# A nanobody against the strands and helix of an S24/S26-type peptidase domain

The nanobody covers a surface where a short helix lies beside several strands, with hydrophobic side chains in the middle and charged ones around the rim. The target is a peptidase S24/S26A/S26B/S26C domain-containing protein from Eubacteriales.

Target: MCEVKKIKAAEMFPAVKEILGDGGRVWITVTGMSMYPFLREDEDCVELSPARIDTIKRGDIVLIQRVTGEYILHRVLRKEKDCFYIIGDAQRRIEGPLRAGQLIAAVTAVKRSNCRFACRNKLWKLLVAVWMNIIPLRRVIIKGLRFAARIRRAVVKPA

Starting nanobody: QVQLVESGGGLVQTGGSLRLSCAASGRDFGEYLMGWFRQAPGKEREFVSSIFWGRGRTFYANSVKGRFTISRDNAKNTVYLQMNSLKAEDTAVYYCAAVELSLESGEPTIRVKYWGQGTQVTVSS

Structures and outcomes alike are computed, with each swap's effect inferred from how favorably a model judges the predicted interface. Numbering runs sequentially along each chain rather than by an antibody scheme. Swapped residues always belong to the nanobody, and the partners they touch belong to the target.

## CDR3 and the hydrophobic center

The first mutant is P108->W + I110->M + K113->H. In CDR3, P108 rests on target A10, F13 and Y71, I110 lies against A9 and M12, and K113 has no steady partner. The mutant is predicted to improve binding and becomes the working design. W108 reaches further, to V16, I28 and L63, M110 keeps isoleucine's contacts, and H113 meets V4. Better filling of the hydrophobic center is a plausible reason, though no swap is tested alone.

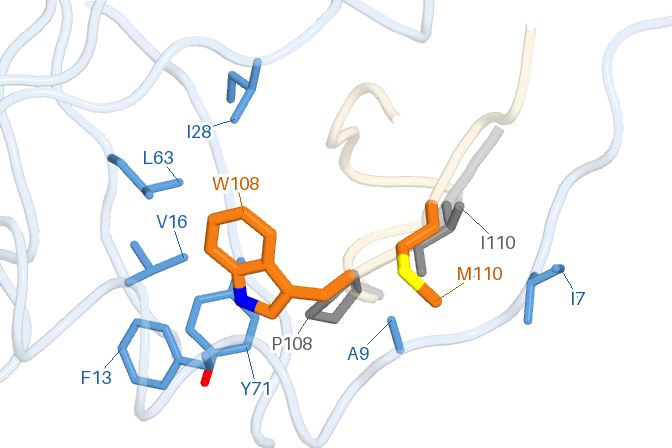
P108->W and I110->M near target I7, F13, I28 and Y71, with old side chains gray, new ones orange and target residues blue. Here and below, any dashes link polar atoms that lie close in one sampled model; the text counts only contacts that most of the models share.

G106->F + E107->Q + W108->L alters that tryptophan, a backbone hydrogen bond from G106 to target Y71, and E107's salt bridge with K8. By the model, this mutant is less likely to bind. F106 lies on E70, both polar links disappear, and L108 reaches M12 and F13 but not the deeper residues. Leucine may be too small here.

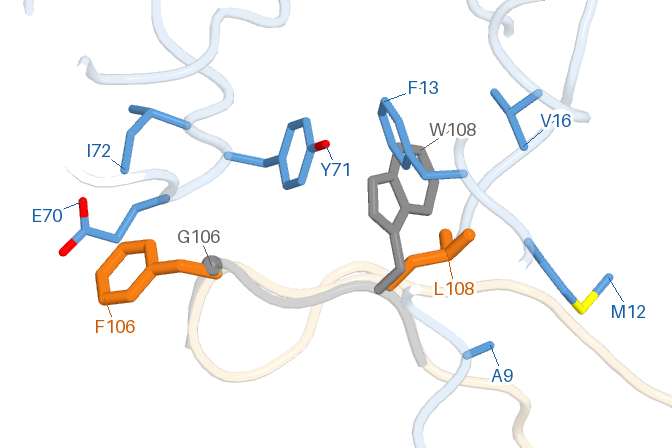
W108->L and G106->F beside target M12, F13, E70 and Y71.

S50->V + F59->R + L101->Y centers on target M12, which S50 grazes and the other two lean on. F59 also touches E11, and L101 bonds to T29's backbone. Predicted binding is severely impaired. The model finds no reliable placement for the nanobody, so contacts cannot explain the loss.

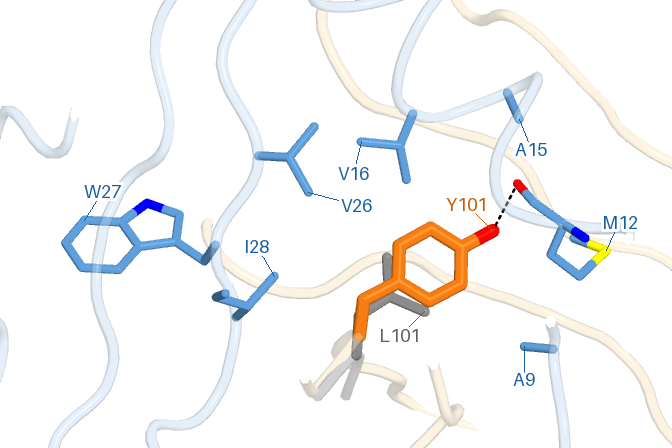
L101->Y among target A9, M12, V16 and I28.

In R57->Q + L101->F + E104->Y, the arginine pairs with target E18 and D22, the leucine touches M12, and the glutamate lies on K6 and T31. The swaps are predicted to impair binding. Q57 keeps only I19, Y104 keeps its neighbors, and F101 adds V16 and I28. Nearby, nanobody F52 loses M12 and L103 loses I28, so the ring may displace as much packing as it adds.

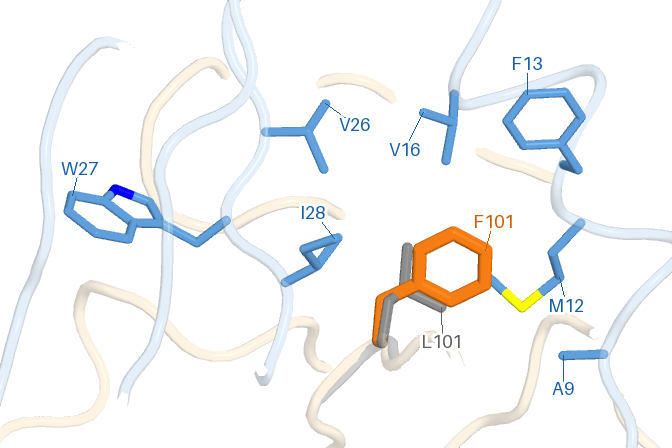
L101->F near target M12, V16 and I28.

## The strand around target T29

Next comes E100->Q + L103->P + E107->T. E100 hydrogen-bonds to target T29, L103 touches I28, Y71 and T31, and E107 pairs with K8. This mutant is far more likely to bind, by the model, and takes over as the working design. Q100 now bonds to T29's backbone too and settles against W27, I28 and C45, where a neutral amide is probably easier to bury than a charge. P103 retains I28 and T31 and may stiffen the loop, while T107 makes little contact. Nanobody D28 and E31 also gain salt bridges with target K111.

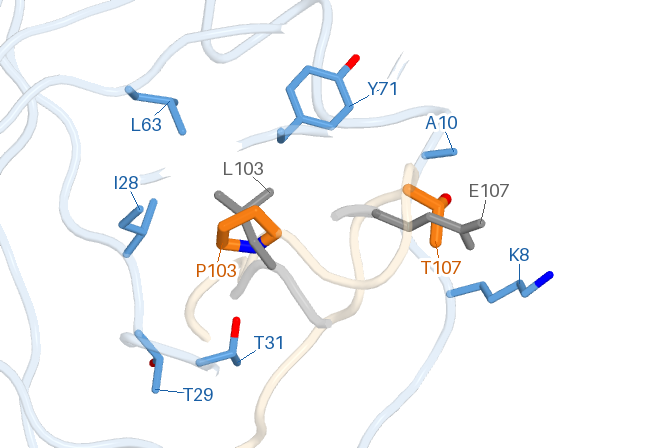
L103->P and E107->T with target K8, I28, T31 and Y71.

## The helix face and the charged rim

G30->D + R57->I + S102->A replaces a glycine without steady contacts, an arginine touching target A15 and E18, and a serine bonded to T29. The model predicts improved binding, so this becomes the working design. D30 pairs with R116, I57 covers A15 and I19, and A102 still rests on T29. An acid facing the basic rim and a hydrophobe on the helix could both contribute.

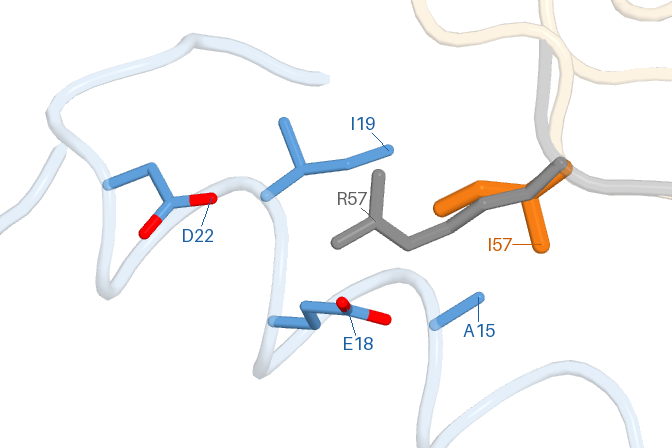
R57->I beside target A15, E18, I19 and D22.

I57->K + G106->N + T107->S changes that helix contact and two CDR3 residues that only brush the area around target Y71. Binding is predicted to suffer. K57 pairs with E18 but gives up A15 and I19, N106 bonds to T68's backbone, and S107 stays peripheral. Nanobody D28 and D30 lose their salt bridges, and the new polar contacts apparently fail to compensate.

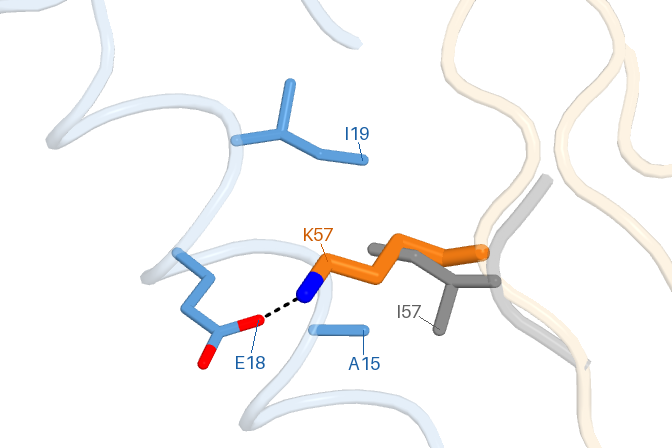
I57->K with target A15, E18 and I19.

With G54->V + V99->F + E104->D, only the glutamate starts with a steady partner, target K6. The mutant is about as likely to bind as before, by the model, and is not kept. V54 grazes R25, F99 reaches M12, and the shorter D104 loses the salt bridge. These changes may matter little, or they may cancel.

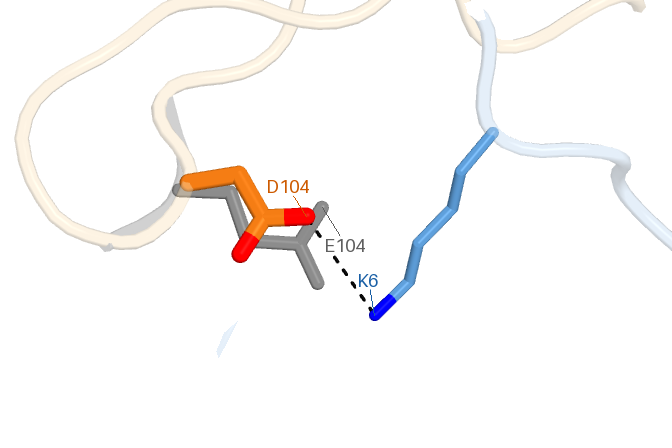
E104->D next to target K6.

E31->M + G106->W + R111->F removes two charges. E31 pairs with target K111 and R116, and the nanobody's R111 pairs with D42 despite sitting near K6; G106 is peripheral. A large impairment of binding is predicted. M31 touches W27, C45 and K111, W106 lies on G69 and E70, and F111 meets V4, K6 and T31. The added packing seems a poor substitute for the lost salt bridges.

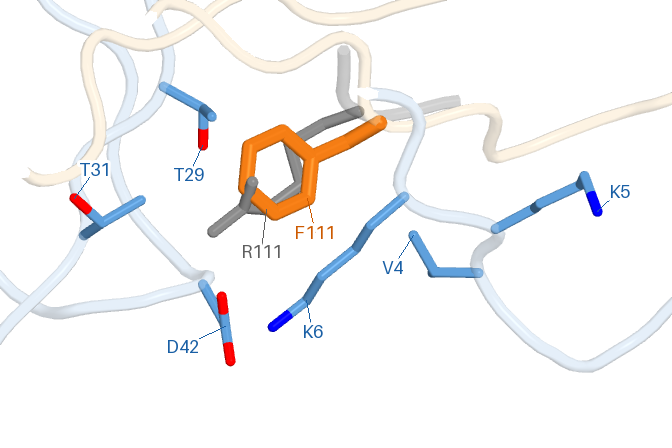
R111->F near target V4, K6, T31 and D42.

I57->V + F59->H + L101->F returns to the helix, where I57 covers target A15 and I19 and the other two touch M12. The model finds this mutant much less likely to bind. V57 loses A15, H59 stays on M12, and F101 adds V16, while nanobody D28 and D30 lose their salt bridges. Altered packing on the helix may shift the distant CDR1.

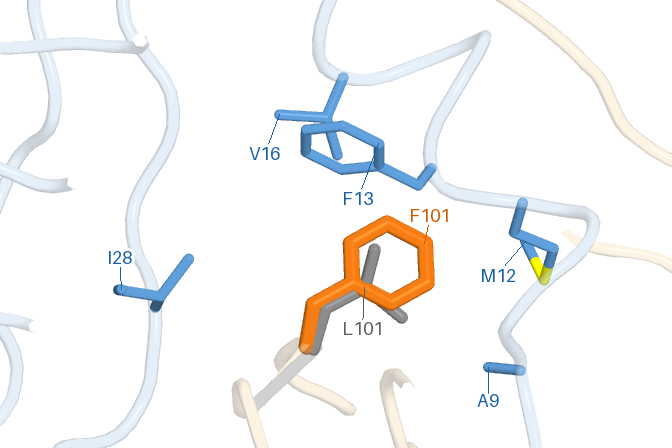
L101->F among target A9, M12, F13 and V16.

In R55->S + L101->W + R111->K, R55 pairs with target E18 and D22, L101 touches M12, and R111 pairs with D42. The combination is predicted to impair binding. The lysine preserves the D42 bridge, but S55 keeps only I19. W101 gains no partners, and nanobody F52 leaves A15 and V16, which suggests a looser hold on the helix.

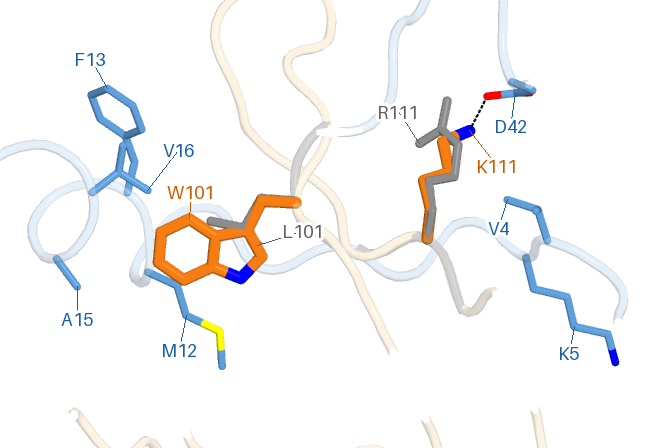
R111->K and L101->W with target V4, M12, V16 and D42.

## CDR1 and the base of CDR3

D28->N + M110->G + R111->S affects D28's bridges to target K111 and R116, M110's hold on I7 and M12, and R111's bridge to D42. Predicted binding falls sharply. N28 has no steady partner, G110 and S111 only skim the N-terminal strand, and the backbone bond to I7 is gone. Weakening separate anchors together probably accounts for it.

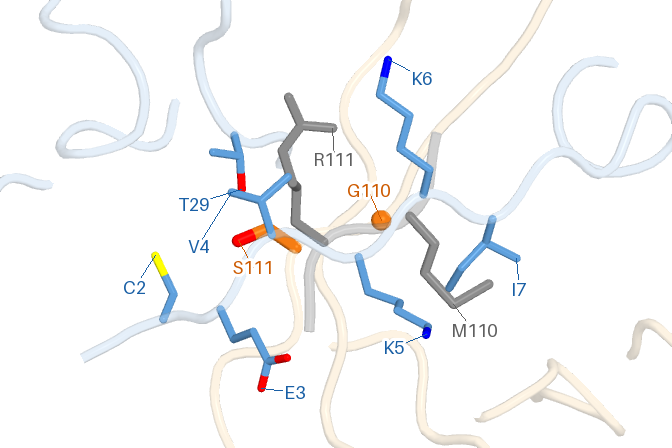
R111->S and M110->G along target V4, K5, K6 and I7.

For E31->R + Y32->S + L101->Y, the old contacts are E31's with target W27, K111 and R116, Y32's light touch on K111, and L101's with M12 and T29. This mutant is far less likely to bind, by the model. Y101 gains backbone hydrogen bonds to A9 and F13, but R31 only grazes W27 and S32 has no steady partner. Nanobody D28 and D30 also lose R116, consistent with arginine being unwelcome at a basic patch.

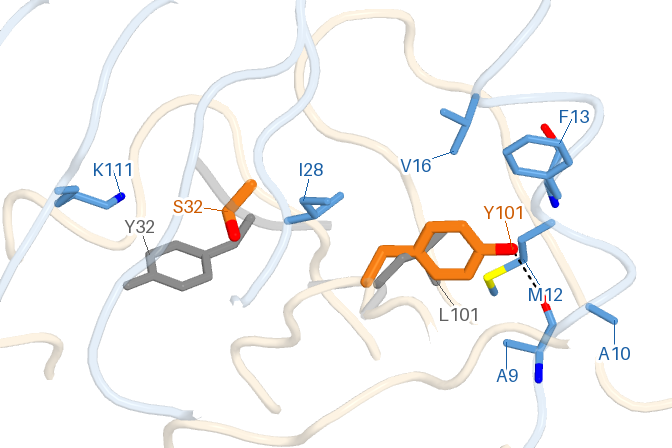
L101->Y and Y32->S with target A9, M12, F13 and K111.

L101->N + E104->Q + W108->I changes L101 on target M12, E104 paired with K6, and W108 in the hydrophobic center. The swaps are predicted to impair binding greatly. No dependable complex emerges, so lost hydrophobic packing is only a guess at the cause.

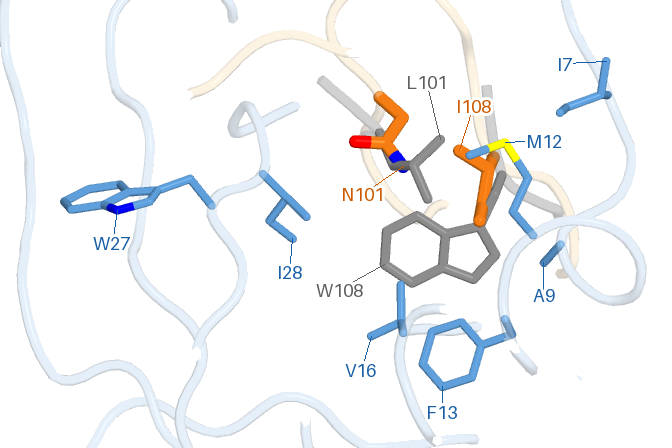
W108->I and L101->N near target A9, M12, F13 and I28.

E31->P + F52->L + Y114->T replaces the acid facing target K111 and R116, a ring on A15, V16 and I19, and a tyrosine without steady contacts. Binding is much less likely, by the model. P31 touches W27, C45 and K111 but cannot form salt bridges, L52 retains only I19, and T114 stays unengaged. The losses at both rim and helix probably add up.

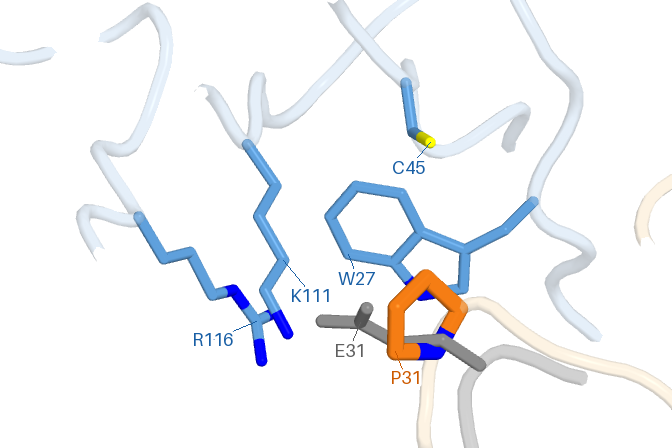
E31->P beside target W27, C45, K111 and R116.

In D28->R + F52->V + Q100->M, D28 pairs with target K111 and R116, F52 covers the helix, and Q100 hydrogen-bonds to T29. The model predicts impaired binding. R28 sits against the like-charged R116, V52 hardly reaches I19, and M100 packs on W27, I28 and C45 without the hydrogen bonds. Any of these could be responsible.

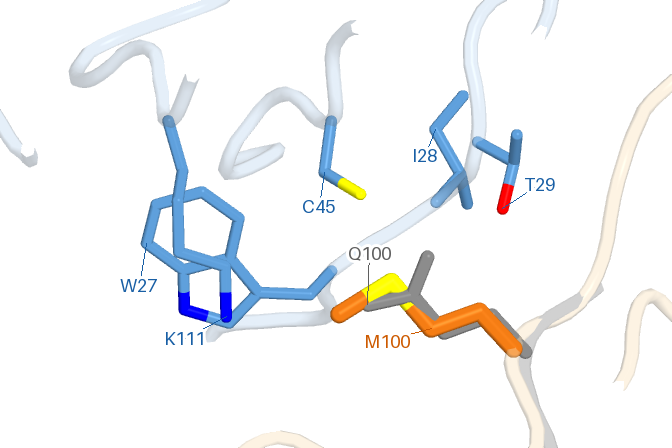
Q100->M among target W27, I28, T29 and C45.

## What this target wants from a binder

The best design combines P108->W + I110->M + K113->H, E100->Q + L103->P + E107->T and G30->D + R57->I + S102->A. It has a confidently modelled interface and is predicted to be far more likely to bind than the start.

Final nanobody: QVQLVESGGGLVQTGGSLRLSCAASGRDFDEYLMGWFRQAPGKEREFVSSIFWGRGITFYANSVKGRFTISRDNAKNTVYLQMNSLKAEDTAVYYCAAVQLAPESGTWTMRVHYWGQGTQVTVSS

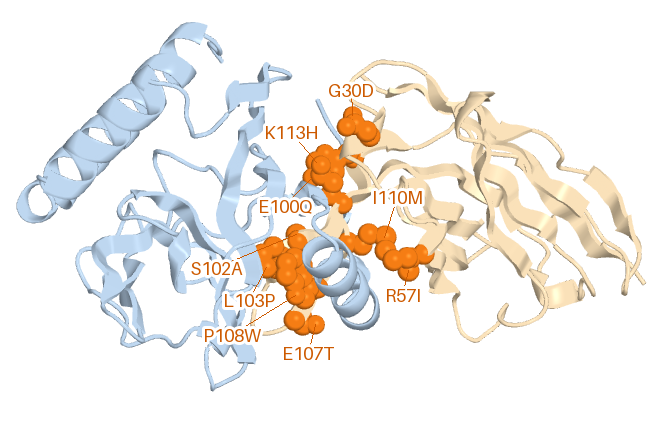
The final complex, target pale blue and nanobody pale orange, with side chains that differ from the start as orange spheres.

Because the swaps come in groups, these preferences are inferences. The predictions favor a large aromatic at nanobody 108 against target F13, I28, L63 and Y71, and a neutral amide at 100 bonding to T29. Backbone bonds from L101, P103, W108 and M110 secure CDR3. On the helix, they favor hydrophobic F52, I57, F59, L101 and M110 over target M12, A15, V16 and I19. At the rim, they favor acids at nanobody 28, 30 and 31 facing target K111 and R116, arginine at 55 facing E18 and D22, and a positive charge at 111 facing D42.

The predictions argue against neutral or basic replacements for the CDR1 acids and against smaller side chains at 52, 108 and 110. Every mutant that replaces L101, whether with an aromatic or with asparagine, also fares worse, even when the new side chain touches more of the target.